# Reshaping an antibody interface against thymidylate synthase

The starting design is an antibody Fv modelled against thymidylate synthase from Flavobacteriaceae, whose sequence here may cover just one domain. All structures and outcomes are predictions drawn from a modelled interface, not measurements.

Target: MKKSYNTPYGLMECYENYLVFHLASDGVTGEASKEILSFAMKHYVNRKYVFIASRKFASPISPSAYKAINPKYMVGLAIVSESDAVKKEAYNEQGLFNGAFSYFKTIAEAEDWANTVVRKS

Starting design: VH: EVQLVESGGGLVQPGGSLRLSCAASGFTLSDYFMHWVRQAPGKGLEWVASILPPRDLISYADSVKGRFTISADTSKNTAYLQMNSLRAEDTAVYYCARADYPWRPGRPGAAGEGFGYWGQGTLVTVSS VL: DIQMTQSPSSLSASVGDRVTITCRASQSVSNWLAWYQQKPGKAPKLLIYSATSLQSGVPSRFSGSRSGTDFTLTISSLQPEDFATYYCQQLFDSVRTFGQGTKVEIK

Here is the predicted structure of the unmutated complex.
Amino acid sequence: MKKSYNTPYGLMECYENYLVFHLASDGVTGEASKEILSFAMKHYVNRKYVFIASRKFASPISPSAYKAINPKYMVGLAIVSESDAVKKEAYNEQGLFNGAFSYFKTIAEAEDWANTVVRKS
Amino acid sequence: EVQLVESGGGLVQPGGSLRLSCAASGFTLSDYFMHWVRQAPGKGLEWVASILPPRDLISYADSVKGRFTISADTSKNTAYLQMNSLRAEDTAVYYCARADYPWRPGRPGAAGEGFGYWGQGTLVTVSS
Amino acid sequence: DIQMTQSPSSLSASVGDRVTITCRASQSVSNWLAWYQQKPGKAPKLLIYSATSLQSGVPSRFSGSRSGTDFTLTISSLQPEDFATYYCQQLFDSVRTFGQGTKVEIK
């Protein structure tokens, strides 16, 4: 782990090839989504990474937030939760992301996947 | 009642090693960021290391990176600072501190996780 | 790393004076700044968290404020027990940097 940040939206842990964002429980609005992605982009300037979103709640990410993603650098998105409701929302979001997308029950599984995604991209 | 008790300080020669302990009571150590902060005689506070046990999320000051290792034993409710390759400039009182709020996934972050609880410190003297 | 610069390094004041201590961050730290008081031979005590929030049990004469990257601790009416060294600390990133400290002495 290289660095972490206490953002208004949760703890963002930054690693070499991926970040783990522990999202706060109040859901993710369109403005919040854009700000969350901006923290990631500021840390990973000109580097490929996977965004691992750890969610405890079913909350869709705004479609407009996906427009702010630079797919050259944010090459993967993983949703992590033990919640079946979150799993269902993740599948509904899959078509909005133009890159590698997956769902996992544990952060460890997502971390292993993220390293593979960055190597292949 | 939250208590933090440091132990393990003492006199050690340059190049030597020492392990500090921070025994916690009144709370579950694994719920919180735990910190080590040091203060050289007559000097200001210097943050040394932090750990969040459930995530094994660890950070170090550049001045100690590669020489010091922070760890936690949740079964003993105790945090540790292993200090290797000690130098004269490591001479300080070492404080253990706890974040003011517990960290939990999905809870709004403990923004500004001020160090709300401190031990009374343990003195480390590195001298030949 | 984020640098935290306190000023002044020391000051002398009389009981009843309004005291202001400043802390400047080298980059934005949002509101994630804490203020501590430390008396000789004692561990630090948290006074202010999140730039402006008063810690439980801290007298209301203490207050914090933020303007961009500039942070201020104010003691509205200095008391004899307030002579101490004061530290700011940024808590935005994982390198939890303290300022150098400000010693407040009673005239």

Residues are numbered sequentially along each chain, rather than by an antibody scheme. Binder residues are labelled heavy or light.

The light chain's CDR-L3 runs alongside a target strand, Lys3 to Thr7. Light Phe92 and Ser94 pair their backbones with target Asn6 and Ser4, and light Asp93 forms a salt bridge with target Lys3. From CDR-L1, light Trp32 rests on target Asn6 and Pro8.

In CDR-H2, heavy Arg55 forms a salt bridge with target Glu13, and heavy Leu57 lies against target Met1 and Glu13. In CDR-H3, heavy Trp103 covers target Leu11 and His22, while heavy Gly106 shares a backbone hydrogen bond with target Ser25. This design is the first running best.

## Trial 1: Heavy leucine 57 to asparagine

Changing heavy leucine 57 to asparagine makes the modelled interface deteriorate sharply. The leucine lies against target Met1 and Glu13, whereas the variant cannot be placed reliably. Asparagine is similar in size but polar, so this spot probably suits a nonpolar side chain. The leucine stays.

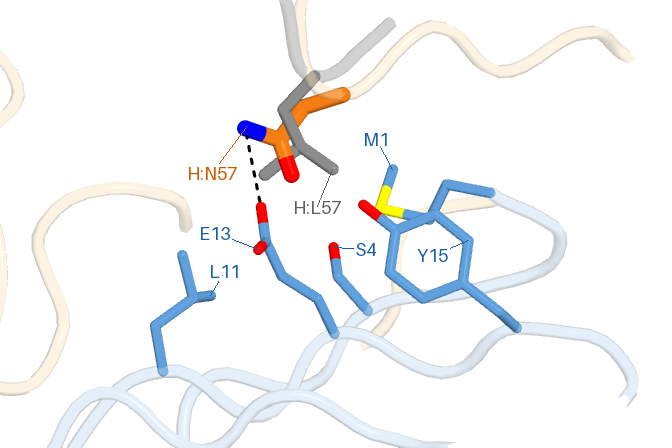
Heavy leucine 57 to asparagine, with the old side chain in gray, the new in orange, and target Met1, Ser4, Leu11, Glu13 and Tyr15 in blue. These views use one predicted model apiece and draw its polar contacts as dashes; some don't hold up in repeat predictions, and the text doesn't count them.

## Trial 2: Light aspartate 93 to phenylalanine

The predicted effect of light aspartate 93 to phenylalanine is strongly negative. Aspartate touches target Tyr5 and pairs with the positive charge of target Lys3. Phenylalanine cannot form that salt bridge, and no dependable binding arrangement emerges. Lost charge, added bulk or both may be responsible, and the replacement is dropped.

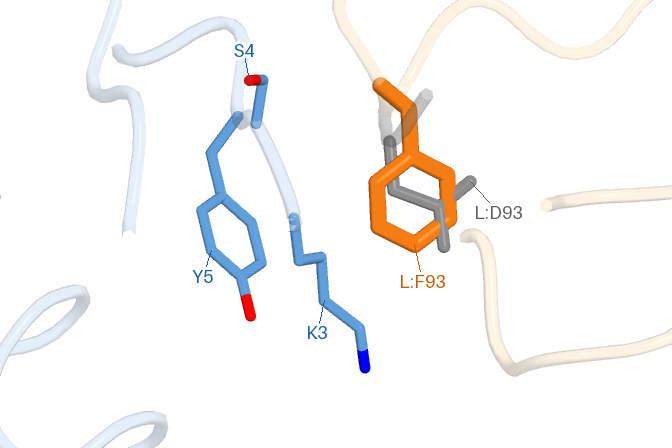
Light aspartate 93 to phenylalanine, beside target Lys3, Ser4 and Tyr5.

## Trial 3: Heavy arginine 107 to isoleucine

With heavy arginine 107 to isoleucine, the modelled interface is essentially unchanged. Neither residue keeps a lasting contact with the target, which may explain why this CDR-H3 position accepts such different chemistry. The running best keeps its arginine.

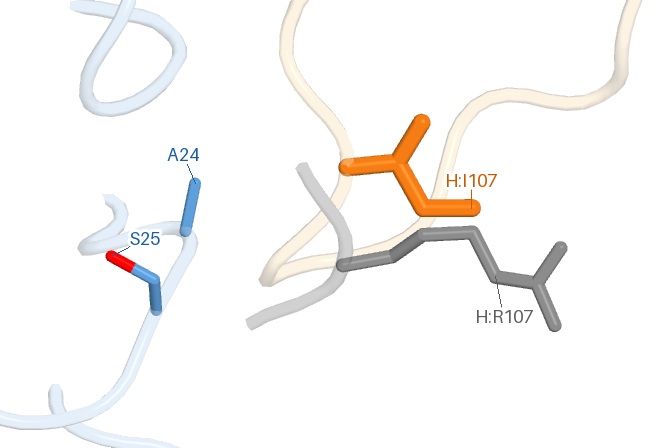
Heavy arginine 107 to isoleucine, with target Ala24 and Ser25.

## Trial 4: Light phenylalanine 92 to leucine

Light phenylalanine 92 to leucine has a large negative predicted effect. Phenylalanine rests against target Tyr5 while its backbone bonds to target Asn6, but with leucine the antibody's placement becomes uncertain. Leucine is also hydrophobic and offers the same backbone groups, which suggests that the broad aromatic ring matters. Phenylalanine is retained.

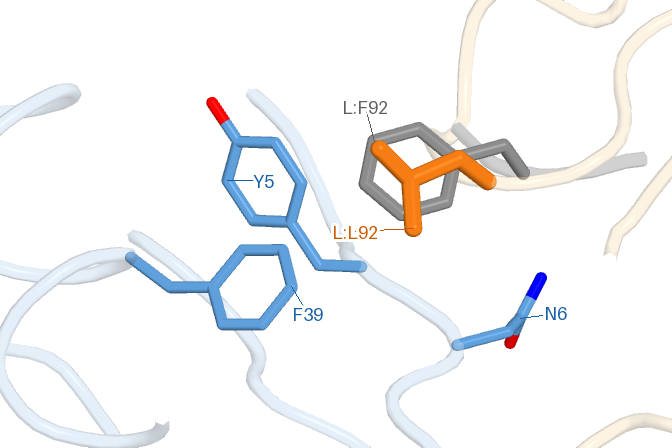
Light phenylalanine 92 to leucine, near target Tyr5, Asn6 and Phe39.

## Trial 5: Heavy leucine 52 to aspartate, heavy proline 105 to aspartate, light leucine 91 to glutamine

This trial combines heavy leucine 52 to aspartate, heavy proline 105 to aspartate and light leucine 91 to glutamine, and the modelled interface deteriorates greatly. Beforehand, heavy Leu52 has no persistent target contact, heavy Pro105 grazes target Lys56, and light Leu91 bonds through its backbone to target Asn6.

The variant has no trustworthy fit. Polar groups in place of nonpolar ones may unsettle the loops, but no single replacement can be blamed, and none is kept.

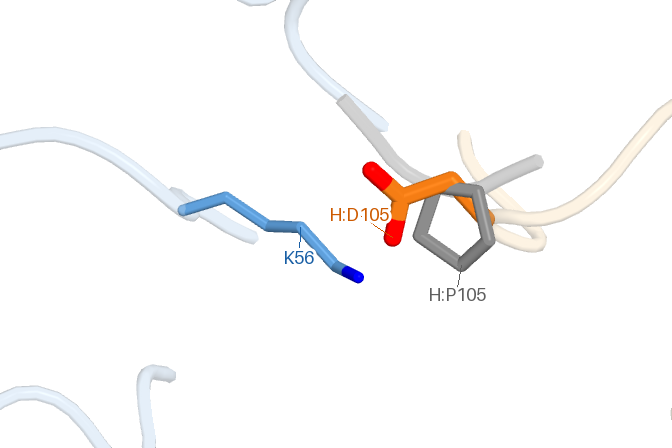
Heavy proline 105 to aspartate, laid onto the earlier design's pose near target Lys56.

## Trial 6: Heavy arginine 55 to leucine, heavy tryptophan 103 to threonine, light aspartate 93 to serine

Together, heavy arginine 55 to leucine, heavy tryptophan 103 to threonine and light aspartate 93 to serine have a strongly negative predicted effect. They remove the charges that pair with target Glu13 and Lys3, along with the ring covering target Leu11 and His22. The complex can no longer be modelled with confidence. Any of these losses could contribute, and the running best stands.

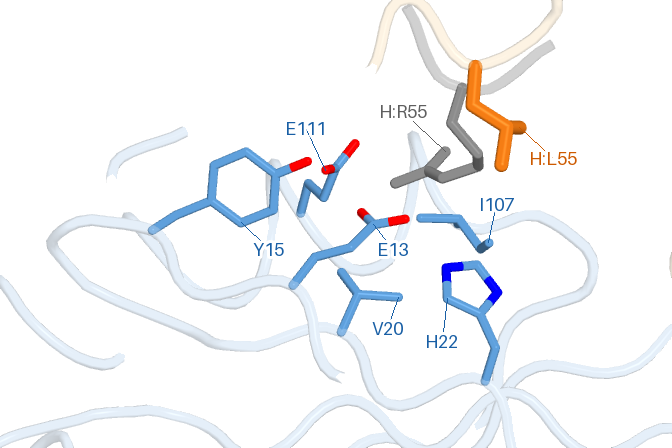
Heavy arginine 55 to leucine, overlaid on the earlier design's pose among target residues including Glu13, Tyr15 and His22.

## Trial 7: Heavy proline 105 to leucine

After heavy proline 105 to leucine, the modelled interface deteriorates severely. The proline only brushes target Lys56, so contacts do not explain why the variant lacks a reliable placement. Proline restricts the backbone and may hold CDR-H3 in shape, an idea also compatible with trial 5. It stays in place.

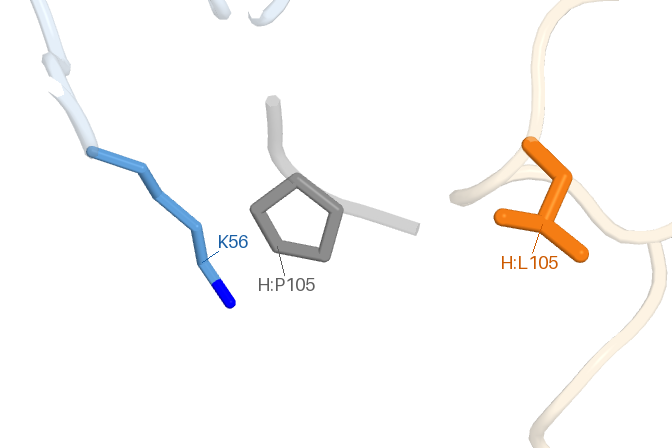
Heavy proline 105 to leucine, laid onto the earlier design's pose beside target Lys56.

## Trial 8: Light tryptophan 32 to glutamine

Changing light tryptophan 32 to glutamine improves the modelled interface greatly. Tryptophan touches target Asn6 and Pro8 and hydrogen-bonds to the Asn6 backbone, while glutamine simply rests against Asn6.

The gains appear elsewhere. Heavy Leu57 trades target Met1 for Ser4 and Leu11, and light Phe92 reaches target Thr7. Removing a bulky ring plausibly lets both chains settle more comfortably against the target's strands. This variant becomes the running best.

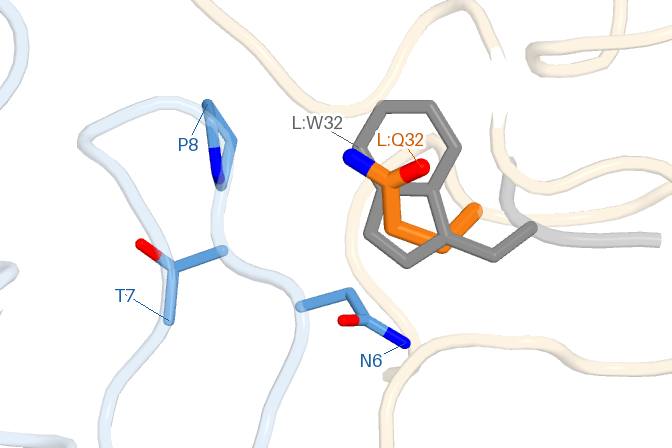
Light tryptophan 32 to glutamine, beside target Asn6, Thr7 and Pro8.

## Trial 9: Heavy leucine 57 to aspartate

For heavy leucine 57 to aspartate, the predicted effect is strongly negative. Leucine now lies against target Ser4, Leu11 and Glu13, and the variant finds no convincing fit. Aspartate would bring a negative charge next to a hydrophobic residue and another acid. Taken with the asparagine trial, this points to a need for nonpolar contact, and leucine remains.

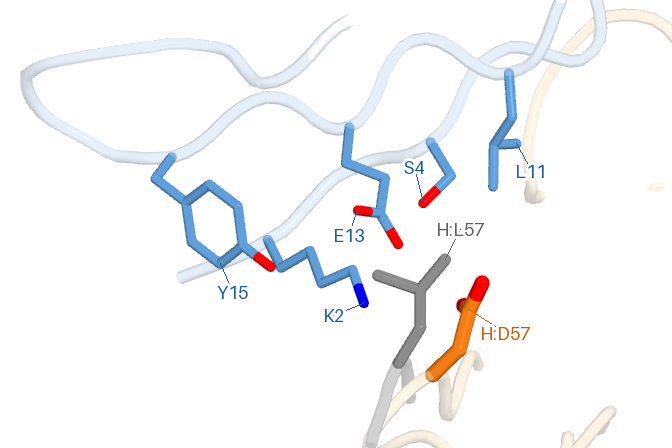
Heavy leucine 57 to aspartate, with target Lys2, Ser4, Leu11, Glu13 and Tyr15.

## Trial 10: Light glutamine 32 to tyrosine

Light glutamine 32 to tyrosine causes a large deterioration in the modelled interface. Tyrosine touches target Thr7 and Pro8 as well as glutamine's partner, Asn6. However, heavy Leu57 leaves target Ser4, heavy Glu113 leaves target Asn6, and heavy Gly106 loses a hydrogen bond to target Ser25.

As with tryptophan, a ring here seems to gain local contact at the expense of the heavy chain's fit. Glutamine is kept.

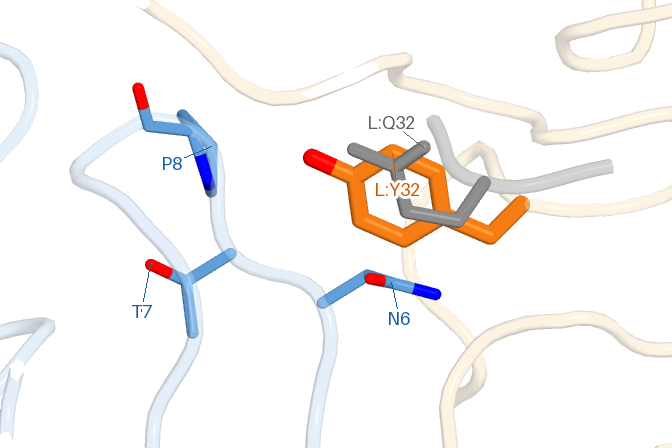
Light glutamine 32 to tyrosine, near target Asn6, Thr7 and Pro8.

## Trial 11: Heavy glycine 106 to asparagine

The predicted effect of heavy glycine 106 to asparagine is roughly neutral. Asparagine preserves glycine's backbone bonding to target Ser25, adds hydrogen bonds to the backbones of target Leu23 and Ser54, and touches target Leu23, Ser25 and Lys56. The cost of stripping water from an amide, or of straining the loop, may offset these additions. Glycine stays.

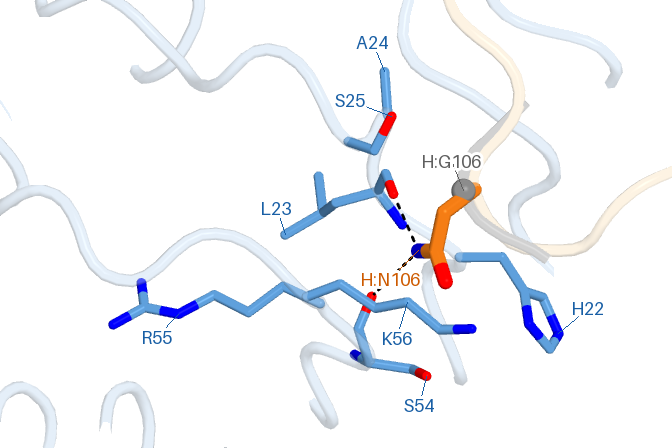
Heavy glycine 106 to asparagine, among target residues including Leu23, Ser25, Ser54 and Lys56.

## Trial 12: Light leucine 91 to valine

With light leucine 91 to valine, the modelled interface improves. Both residues bond through their backbone to target Asn6, and light Asp93 loses its contact with target Tyr5, so the contacts do not account for the gain. The smaller, beta-branched valine may favor an extended loop shape. It joins light Gln32 in the running best.

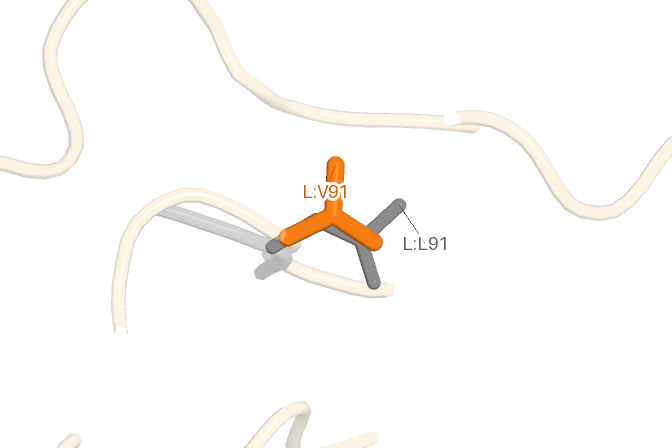
Light leucine 91 to valine, with no target residue close enough to be drawn.

## Trial 13: Heavy tryptophan 103 to tyrosine, heavy proline 108 to arginine, light arginine 96 to tyrosine

Combining heavy tryptophan 103 to tyrosine, heavy proline 108 to arginine and light arginine 96 to tyrosine has a negative predicted effect. Heavy Tyr103 keeps target Leu11 but loses His22. Heavy Arg108 meets target Tyr9, whereas proline skims target Ala24 to Asp26. Light Tyr96 turns a faint contact with target Asn6 into a hydrogen bond, and light Asp93 regains target Tyr5.

Meanwhile, heavy Arg55 and Gly109 lose hydrogen bonds to target His22 and Asp26, respectively, and heavy Glu113 leaves target Asn6. The losses appear to outweigh the gains, though the replacements cannot be judged separately. None is carried forward.

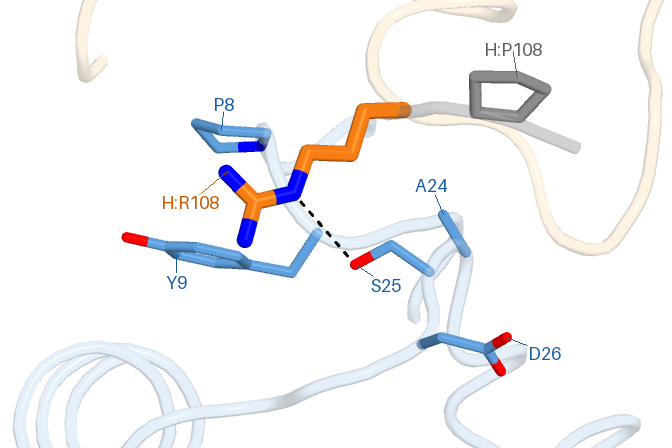
Heavy proline 108 to arginine, with target Pro8, Tyr9, Ala24, Ser25 and Asp26.

## Trial 14: Heavy arginine 104 to tyrosine, light serine 94 to aspartate, light arginine 96 to isoleucine

Heavy arginine 104 to tyrosine, light serine 94 to aspartate and light arginine 96 to isoleucine together have a positive predicted effect. Light Asp94 keeps serine's contacts with target Ser4, adds a further hydrogen bond there, and forms a salt bridge with target Lys3. Heavy position 104 has no stable target contact before or after, and light Ile96 gives up arginine's marginal contact with target Asn6.

Elsewhere, heavy Asp56 and Leu57 engage target Lys2, light Gln32 reaches target Pro8, and heavy Pro105 leaves target Lys56. Adding an acid and removing arginines may suit the target's lysine-bearing N-terminus, but the credit belongs to the set. All three enter the running best.

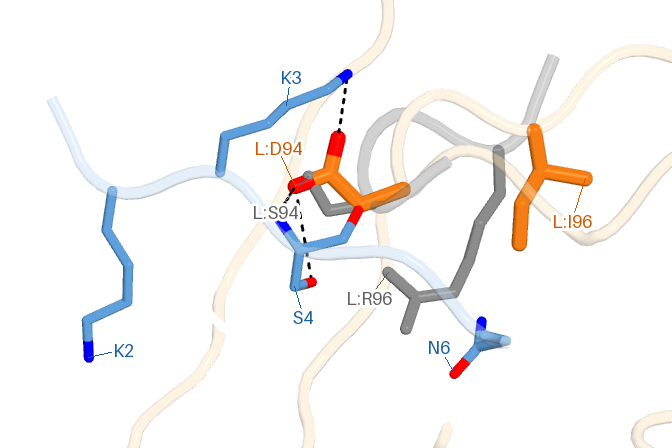
Light serine 94 to aspartate and light arginine 96 to isoleucine, with target Lys2, Lys3, Ser4 and Asn6.

## Trial 15: Heavy arginine 55 to tyrosine, light phenylalanine 92 to tryptophan, light aspartate 94 to glutamine

When heavy arginine 55 to tyrosine accompanies light phenylalanine 92 to tryptophan and light aspartate 94 to glutamine, the modelled interface deteriorates sharply. Heavy Tyr55 and light Gln94 cannot reproduce the salt bridges to target Glu13 and Lys3. Light Trp92 may crowd the space that phenylalanine fills beside target Tyr5, Thr7 and Phe39. No reliable complex emerges, and these possible causes cannot be separated. The running best is unchanged.

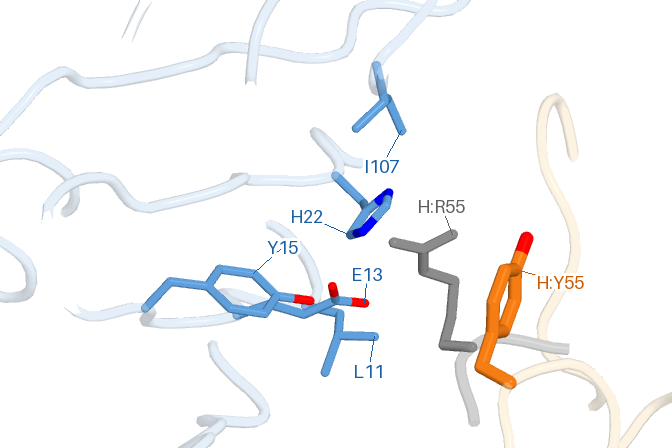
Heavy arginine 55 to tyrosine, overlaid on the earlier design's pose with target Leu11, Glu13, Tyr15, His22 and Ile107.

## Trial 16: Light phenylalanine 92 to tyrosine

Light phenylalanine 92 to tyrosine leaves the modelled interface about level. Tyrosine preserves the contacts with target Tyr5, Thr7 and Phe39 and the backbone bond to target Asn6. It also leans on Asn6, while heavy Pro105 regains target Lys56. Set against leucine in trial 4, this suggests that the ring is the useful feature and the hydroxyl adds little. Phenylalanine stays.

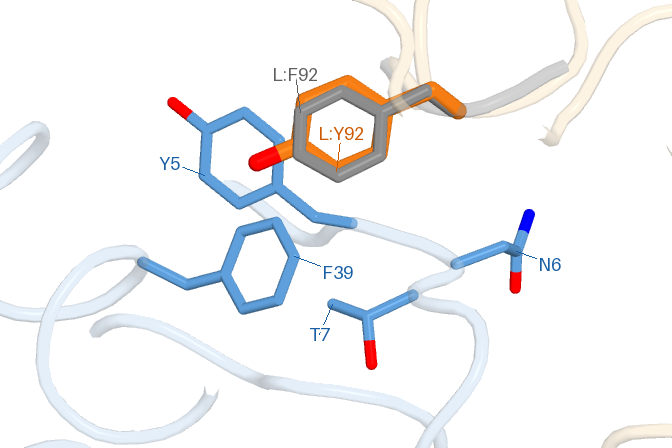
Light phenylalanine 92 to tyrosine, beside target Tyr5, Asn6, Thr7 and Phe39.

## The resulting design

The overall best is the design from trial 14, with heavy Tyr104 and light Gln32, Val91, Asp94 and Ile96. Its interface is modelled with confidence and is predicted to be far better than the starting one.

Final design: VH: EVQLVESGGGLVQPGGSLRLSCAASGFTLSDYFMHWVRQAPGKGLEWVASILPPRDLISYADSVKGRFTISADTSKNTAYLQMNSLRAEDTAVYYCARADYPWYPGRPGAAGEGFGYWGQGTLVTVSS VL: DIQMTQSPSSLSASVGDRVTITCRASQSVSNQLAWYQQKPGKAPKLLIYSATSLQSGVPSRFSGSRSGTDFTLTISSLQPEDFATYYCQQVFDDVITFGQGTKVEIK

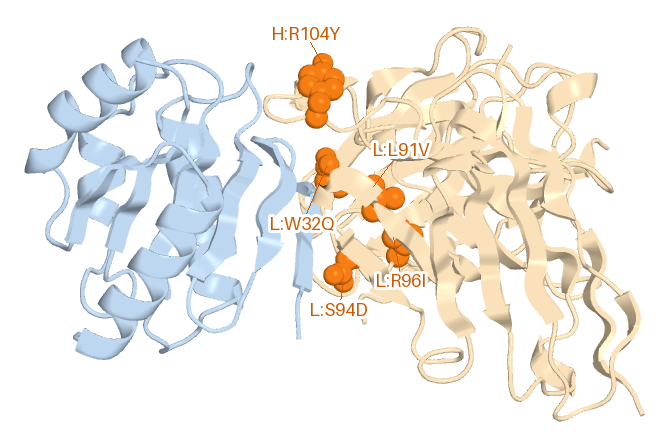
The whole final complex, with the target in pale blue, the binder in pale orange and the side chains that differ from the start as orange spheres.

## What this target wants from a binder

Along the target strand from Lys3 to Thr7, the predictions favor backbone pairing with CDR-L3, supported by phenylalanine or tyrosine at light 92. They favor acidic residues facing target Lys3, with direct evidence for light Asp93 and only combined evidence for light Asp94. Nearby, smaller side chains fare better: glutamine at light 32 and valine at light 91.

On the heavy chain, the favored design has nonpolar Leu57 against target Leu11, positive Arg55 against target Glu13, and aromatic Trp103 over target Leu11 and His22, although the last two are never replaced alone. The CDR-H3 backbone bonds to target Ser25 and Asp26, and heavy Pro105 is worth keeping, possibly for loop shape.

The predictions argue against asparagine or aspartate at heavy 57, bulky rings at light 32, losing the ring at light 92, and trading the acid at light 93 for a large hydrophobic side chain. They favor replacements that let both chains sit well together over those that merely add local contacts.